A binder for this site on an HPr family phosphocarrier protein from a Planctomycetota bacterium faces a mixed chemical problem. Greasy, flexible methionines lie among serines, histidines and charged side chains, and covering such a surface takes water away from polar groups that then need new partners.

The target sequence is: MSEPDSDSGNCAEAEVEVVNSQGLHARPAHQVVVTSNRFPCSVFVMKDDLEVDAKSIMSLMMLAAEKGVMLKVRAEGAQATEAVDAVVELFKRGFDE

The starting minibinder, 81 residues long, is: SEREMTLQLFKDDLEERIRKGTLTAKDARKLIRIRKKRTKSKKLKKKYKKMIKKLEESPLSAEEIRDILIEAMMAAQADDQ

Here is the predicted structure of the unmutated complex.
Amino acid sequence: MSEPDSDSGNCAEAEVEVVNSQGLHARPAHQVVVTSNRFPCSVFVMKDDLEVDAKSIMSLMMLAAEKGVMLKVRAEGAQATEAVDAVVELFKRGFDE
Amino acid sequence: SEREMTLQLFKDDLEERIRKGTLTAKDARKLIRIRKKRTKSKKLKKKYKKMIKKLEESPLSAEEIRDILIEAMMAAQADDQ
């Protein structure tokens, strides 16, 4: 295995921009939940100082970031890097919208 | 009916949280504050403020928290239109 296990813990984070015209509405939120649920770690999405559980569709729908908004995706635990990368890819594709 | 399907997904998540015992007034207040900050409607800001206050005042049952969150989501959907 080439993945190093750091003594600083299993954490990862990245910044993303909402690029799809309708923003983080219900359908993209569902995609984030489905993707996040593939991983055992905790996954979070943060807007400004407000962090919500990326495995909760209600939390993501309430967050509801518009096009152009910068968010941070954060994960803690096993496969944190993989989880962040997967969620980042969703945002980069604009949720295929 | 996308709004109706969206609301059903929201309700389903709430029922799962109730079943697991993970639905809290603190988290509900946090979510409603997000929408309160976002909306430009003075009427909706006042409505969200009342919901947040209700969630602060006393212990609520999970069902009461659910009902407040459903009302908040319906208001948010209308505001997004």

All structures, and the effect of every replacement, are computed rather than measured. Each design modifies the baseline, the best sequence so far, and is compared with it. Residues belong to the binder unless assigned to the target.

## Design 1: R38→Y

Is the R38→Y variant predicted to gain or lose affinity?

Prediction: It loses affinity. In helix 2, R38 forms a salt bridge with target E66 and a hydrogen bond to the backbone of target A64. Tyrosine trades these for packing against target K47 and L50, apparently a poor exchange. The starting sequence remains the baseline.

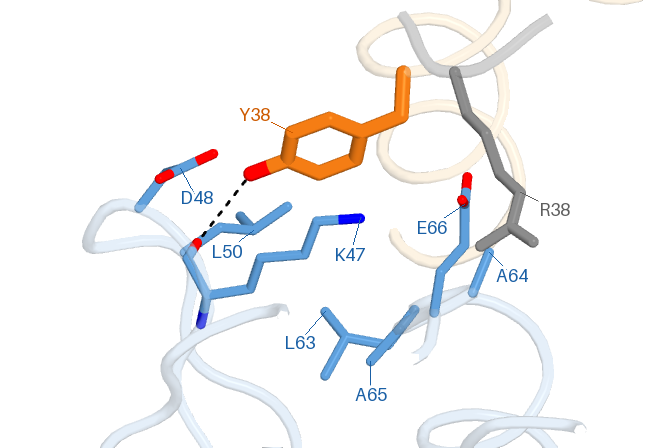
R38→Y near target K47, L50, A64 and E66, with the old side chain gray, the new one orange and target residues blue. Dashes in these pictures mark polar contacts in a single prediction; only those that persist from model to model count as bonds in the text.

## Design 2: R38→D

Would you expect R38→D to loosen the binder's hold?

Prediction: Yes, it loosens. Aspartate turns a like-charge encounter with target K47 into a salt bridge, but gives up target A64 and E66, as tyrosine does. Those contacts seem to matter more in this pose, and R38 stays.

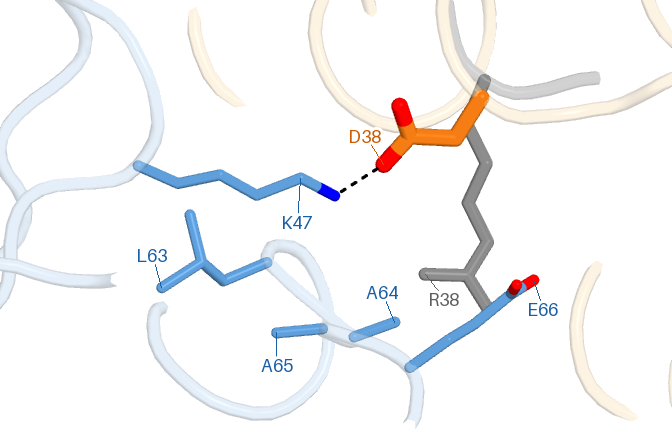
R38→D near target K47, A64 and E66.

## Design 3: R17→I/L23→F

Does R17→I/L23→F weaken or strengthen the modelled grip?

Prediction: It weakens it greatly, and the pair is dropped. In the baseline, R17 in helix 1 pairs with target D53 and lies against target M58, which loop residue L23 grazes. Isoleucine cannot form that salt bridge, but the variant has no reliable placement, so the cause is uncertain.

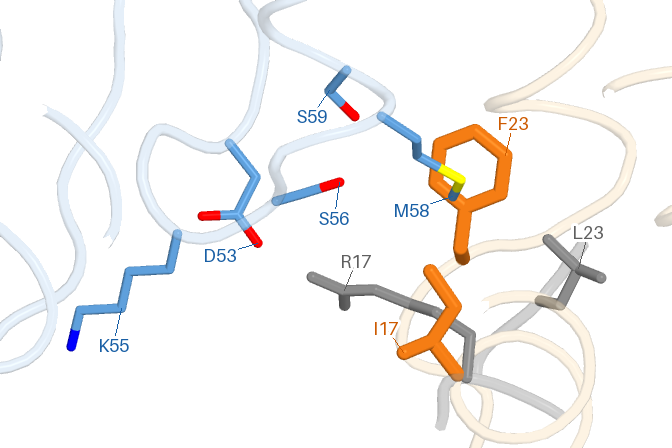
R17→I/L23→F laid onto the baseline pose, near target D53, S56 and M58.

## Design 4: I32→Y

Does I32→Y leave predicted binding intact?

Prediction: Yes, and it improves it greatly, making this the new baseline. I32 in helix 2 only brushes target M62, and tyrosine has no lasting contact with the target. The pose shifts, however: T6 gains packing and a hydrogen bond with target H30, E2 settles against target R27, and R17 loses its salt bridge to target D53. The benefit is probably indirect, arising from how the binder sits.

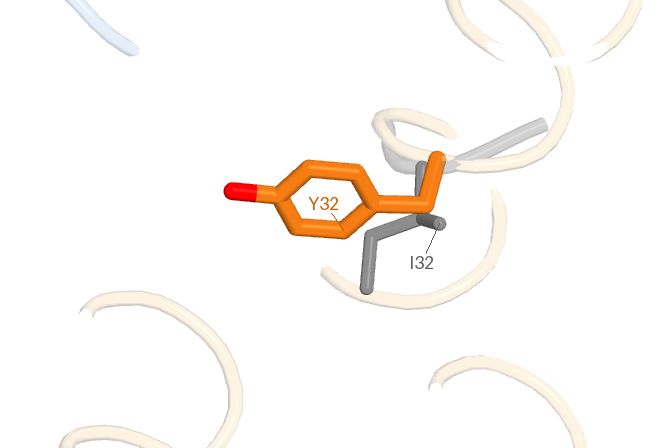
I32→Y with the old binder laid onto the new pose and no target residue close enough to draw.

## Design 5: L9→V

Does the L9→V variant gain or lose computed affinity?

Prediction: It gains affinity, and V9 is kept. In helix 1, leucine touches target H30, V33 and I57, while valine retains only H30 and I57. The shorter side chain may let the helix fit more comfortably, though the contacts alone do not explain the gain.

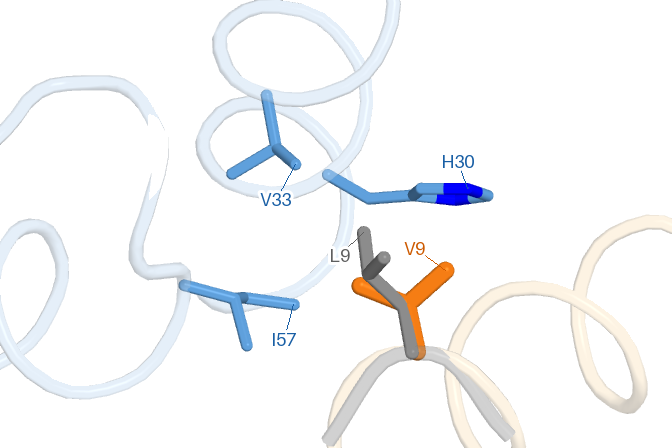
L9→V beside target H30, V33 and I57.

## Design 6: M5→A/D80→E

Would you expect M5→A/D80→E to loosen the hold?

Prediction: No, it tightens it, and both replacements join the baseline. Position 5 in helix 1 skims target H30 before and after, while position 80 in helix 4 has no stable target partner in either model. Nothing here reveals which replacement helps, or why.

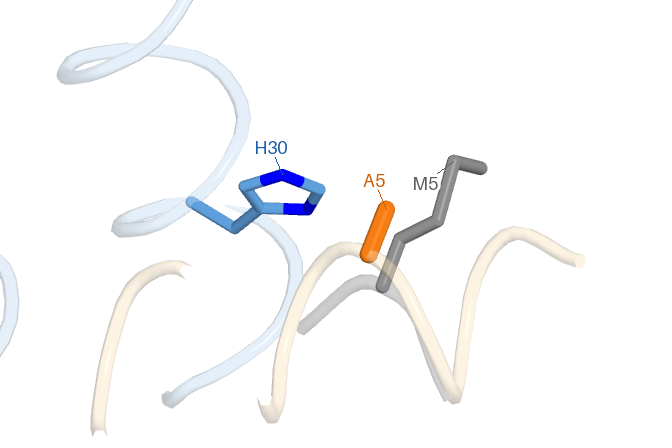
M5→A beside target H30.

## Design 7: F10→H/D13→E

Is F10→H/D13→E predicted to weaken or strengthen the grip?

Prediction: It weakens it sharply, so neither is kept. In helix 1, F10 covers target I57 and M58, while D13 hydrogen-bonds to their backbone and to target S56. A more polar ring and a longer acid could each disturb this close fit, but the variant cannot be positioned with confidence.

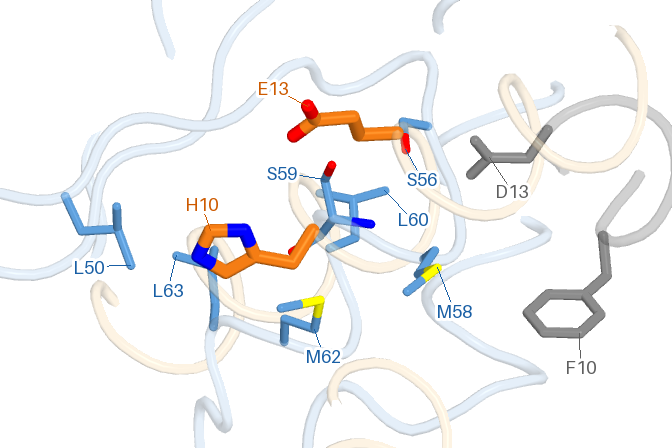
F10→H/D13→E laid onto the baseline pose, near target S56, M58 and M62.

## Design 8: D13→E/L31→R

Does modelled binding survive D13→E/L31→R intact?

Prediction: No, it is severely impaired, and the baseline stands. E13 still bonds to target S56 and the I57 backbone but misses the backbone of target M58. In helix 2, R31 gains a hydrogen bond to target S59 yet loses leucine's contact with target M61. R17 also loses its bonds to target S56 and S59. Disruption of this polar network is a plausible cause, although either replacement could be responsible.

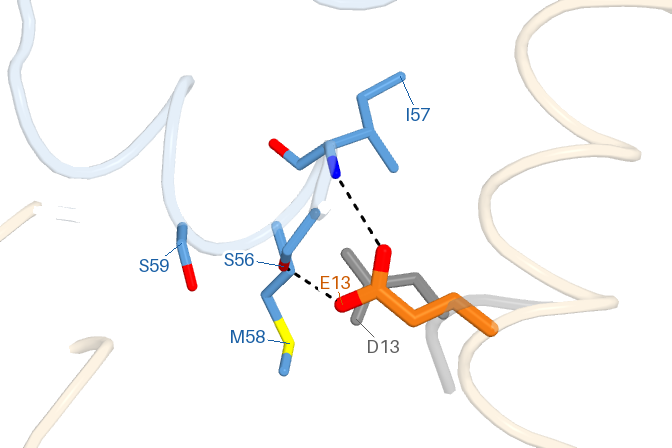
D13→E beside target S56, I57, M58 and S59.

## Design 9: R35→F/M73→L

Should we expect the R35→F/M73→L variant to gain or lose affinity?

Prediction: It gains affinity, and both replacements carry forward. F35 in helix 2 rests on target M61, as arginine does, while L73 in helix 4 withdraws from that methionine and only grazes target A26. Elsewhere, F10 reaches target M61, L23 meets target M58, and K37 pairs with target E66. An uncharged ring plausibly suits a methionine neighbour, but the credit belongs to the pair.

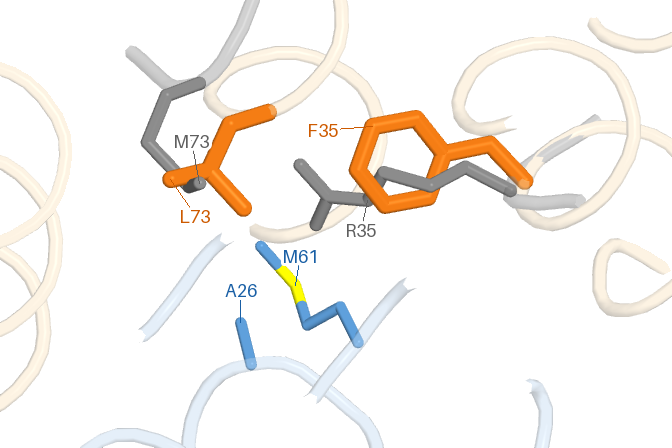
R35→F/M73→L near target A26 and M61.

## Design 10: E2→F/L23→Y

Would you expect the hold to loosen with E2→F/L23→Y?

Prediction: Yes, it loosens greatly, and both are discarded. Early in helix 1, F2 spreads over target R27, H30 and Q31, forfeiting glutamate's salt bridge to that arginine. Y23 stays on target M58, but L31 and L69 lose touch with it. The larger loop residue may crowd its neighbours, though its effect is not isolated.

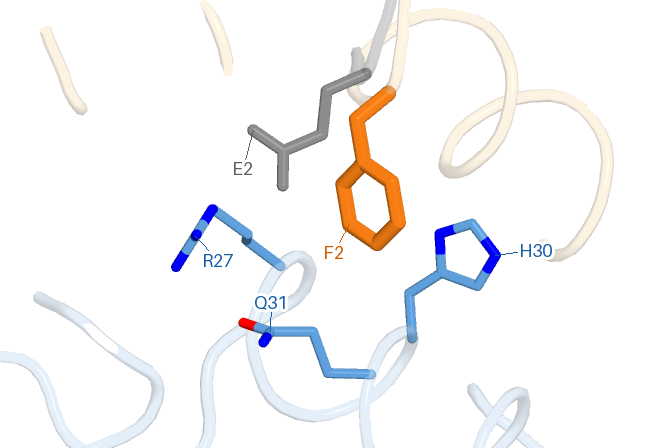
E2→F beside target R27, H30 and Q31.

## Design 11: L31→Q

Does L31→Q weaken or strengthen the predicted grip?

Prediction: Neither; the grip is essentially unchanged. Glutamine keeps contact with target M58 and M61 while losing target M62. A neutral side chain of roughly leucine's size seems acceptable here, even with a polar tip. The baseline retains leucine.

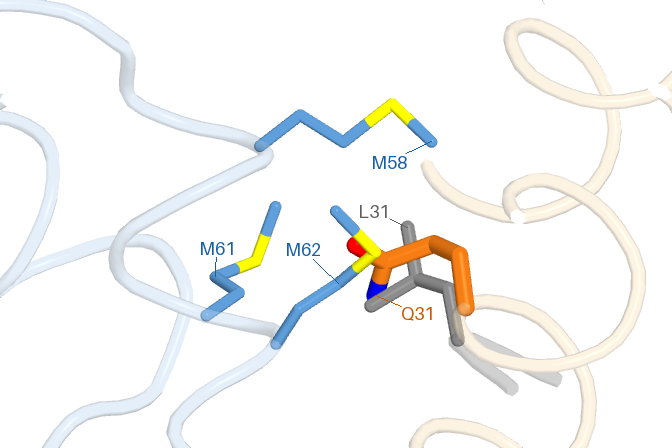
L31→Q among target M58, M61 and M62.

## Design 12: I34→L/F35→V

Does I34→L/F35→V leave computed binding intact?

Prediction: No, it impairs binding, and neither is adopted. In helix 2, L34 preserves isoleucine's contacts with target M62 and A64, but V35 no longer reaches target M61. L23 and L69 also part from target M58. Thinner coverage of the methionines may explain the loss.

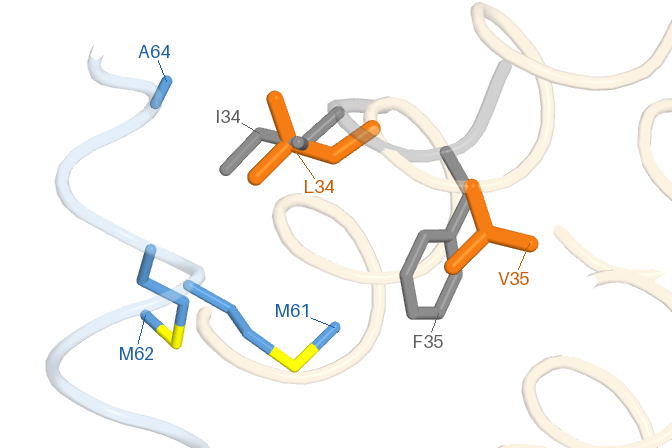
I34→L/F35→V near target M61, M62 and A64.

## Design 13: L23→F

Does the L23→F variant gain or lose modelled affinity?

Prediction: It loses affinity, so L23 stays. Phenylalanine still touches target M58 from the loop, but L69 loses that methionine, L31 loses target M61, and D13 no longer nestles against target S56. As with tyrosine, a ring here seems to unsettle the surrounding fit.

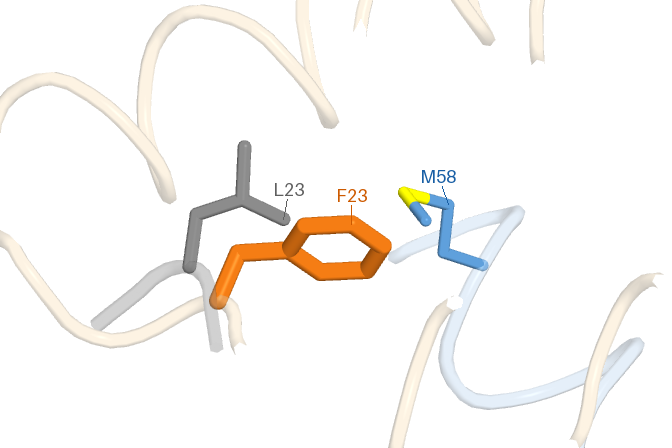
L23→F beside target M58.

## Design 14: L23→K/L31→Y

Would you expect L23→K/L31→Y to loosen the hold on the target?

Prediction: Yes, by a wide margin, and the baseline is retained. K23 gives up target M58, as does L69. Y31 maintains contact with target M58, M61 and M62 and adds a hydrogen bond to the M58 backbone. That bond apparently cannot offset the altered packing, whichever replacement causes the damage.

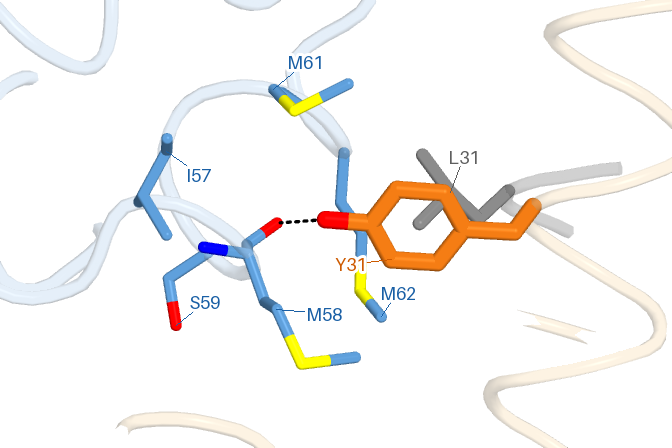
L31→Y near target M58, M61 and M62.

## Design 15: F35→R/R38→K

Is the computed grip weaker or stronger with F35→R/R38→K?

Prediction: It is much weaker, and the pair is set aside. The restored R35 finds no steady partner, abandoning target M61. R38 by now lies against target H25, and lysine exchanges that contact for a hydrogen bond to the backbone of target Q22. K37 also loses its salt bridge to target E66, suggesting that this stretch of helix 2 is less well anchored.

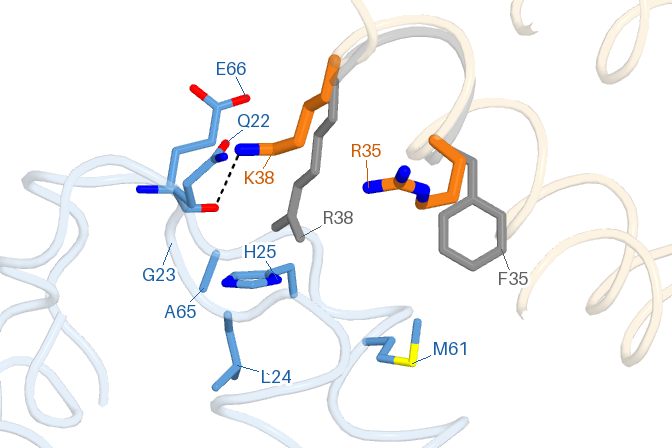
F35→R/R38→K near target Q22, H25, M61 and E66.

## Design 16: E2→L/R17→K

Does E2→L/R17→K leave predicted binding intact?

Prediction: Yes, essentially untouched, and the baseline does not change. K17 reproduces arginine's hydrogen bonds to target S56 and S59 and its contact with target M58. L2 leans on target R27 without a salt bridge, which suggests that this charge pair is dispensable and unlikely to explain design 10 by itself.

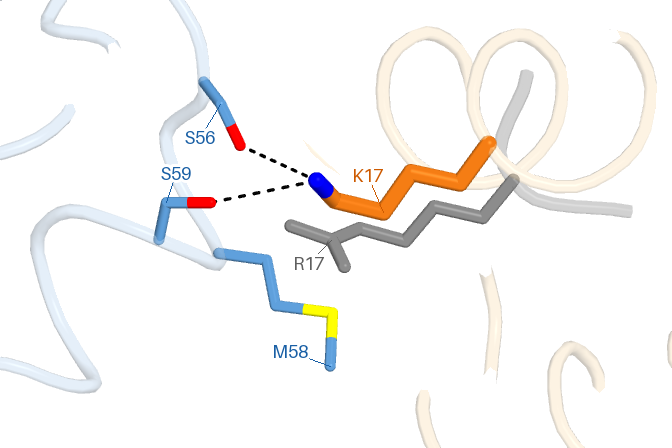
R17→K beside target S56, M58 and S59.

## Design 17: L14→F

Is the L14→F variant expected to gain or lose affinity?

Prediction: It loses a great deal, so L14 remains. Leucine in helix 1 scarcely reaches target M58, whereas phenylalanine presses against it. Meanwhile, F10 and L69 lose target M58, and L31 loses target M62. The ring appears to win its own contact by displacing more useful ones.

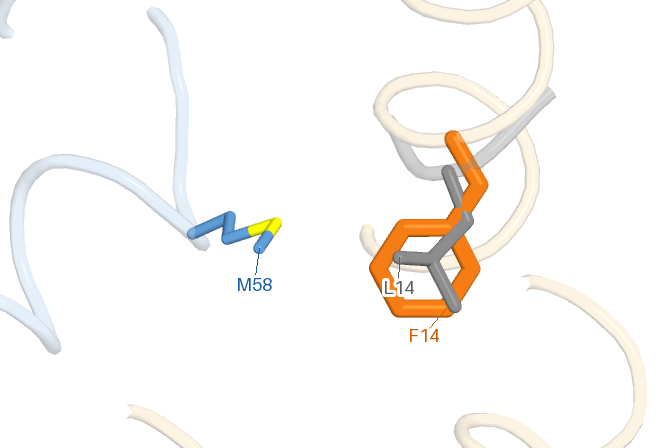
L14→F beside target M58.

## Design 18: R17→K/P59→K

Would you expect R17→K/P59→K to loosen the hold?

Prediction: No, the hold is about the same, and neither is carried forward. K17 again serves target S56, M58 and S59, consistent with a role for any long, positively charged hydrogen-bond donor. Binder position 59, in a loop, makes no lasting target contact as proline or lysine. E80 loses its hydrogen bond to target H25 at little apparent cost.

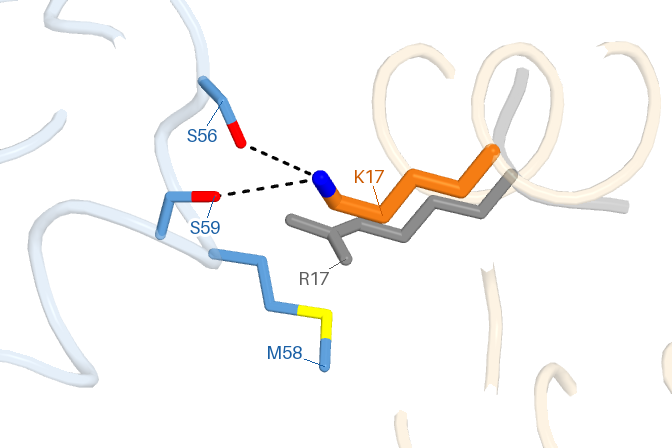
R17→K with target S56, M58 and S59.

## Design 19: A5→D/T6→V

Does A5→D/T6→V weaken or strengthen the modelled grip?

Prediction: Neither; it is essentially unchanged, and the baseline stands. D5 only skims target H30, as alanine does. Valine, similar in shape to threonine, keeps the packing against target A26 and H30 but cannot hydrogen-bond to the histidine. Shape may therefore matter more than the hydroxyl at position 6.

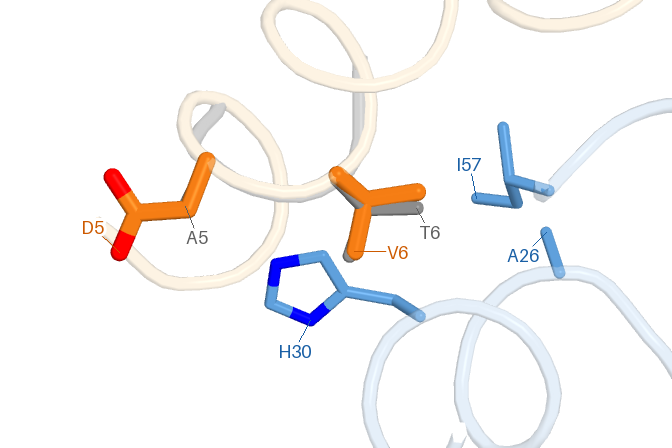
A5→D/T6→V near target A26, H30 and I57.

## What the target favors

Design 9 is the best overall, with predicted binding far better than at the start and a confidently modelled interface. It carries M5→A/L9→V/I32→Y/R35→F/M73→L/D80→E.

Its sequence is: SEREATLQVFKDDLEERIRKGTLTAKDARKLYRIFKKRTKSKKLKKKYKKMIKKLEESPLSAEEIRDILIEALMAAQADEQ

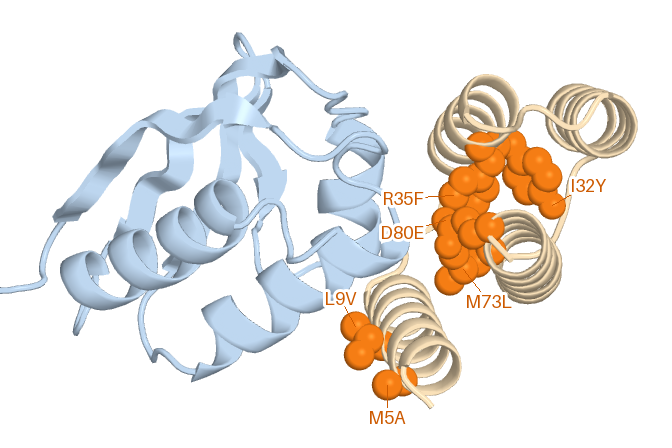
The final complex, with the target pale blue, the binder pale orange and side chains that differ from the start as orange spheres.

The predictions favor a fitted, mostly nonpolar cover over target I57, M58, M61 and M62, supplied by binder V9, F10, L23, L31, I34, F35 and L69. They prefer a compact side chain at position 9 and leucine over phenylalanine at 14 and 23. They also favor phenylalanine at 35, though that evidence comes only from paired replacements. Y32 appears to help through the overall pose.

Beside this cover, the favored arrangement has a short acid, D13, bonding to target S56 and the backbone of target I57 and M58, with arginine or lysine at 17 reaching target S56 and S59. At the edge, K37 pairs with target E66 and R38 meets target H25. The salt bridge of E2 and the hydrogen bond of T6 look optional when their packing is preserved.

The predictions argue against crowding target M58 with extra aromatic rings or leaving target M61 less covered. Position 31 tolerates glutamine, but designs with arginine or tyrosine there fare much worse, as do those with glutamate at 13, each alongside another replacement. On this surface, a new contact has to be weighed against the neighbouring contacts it displaces.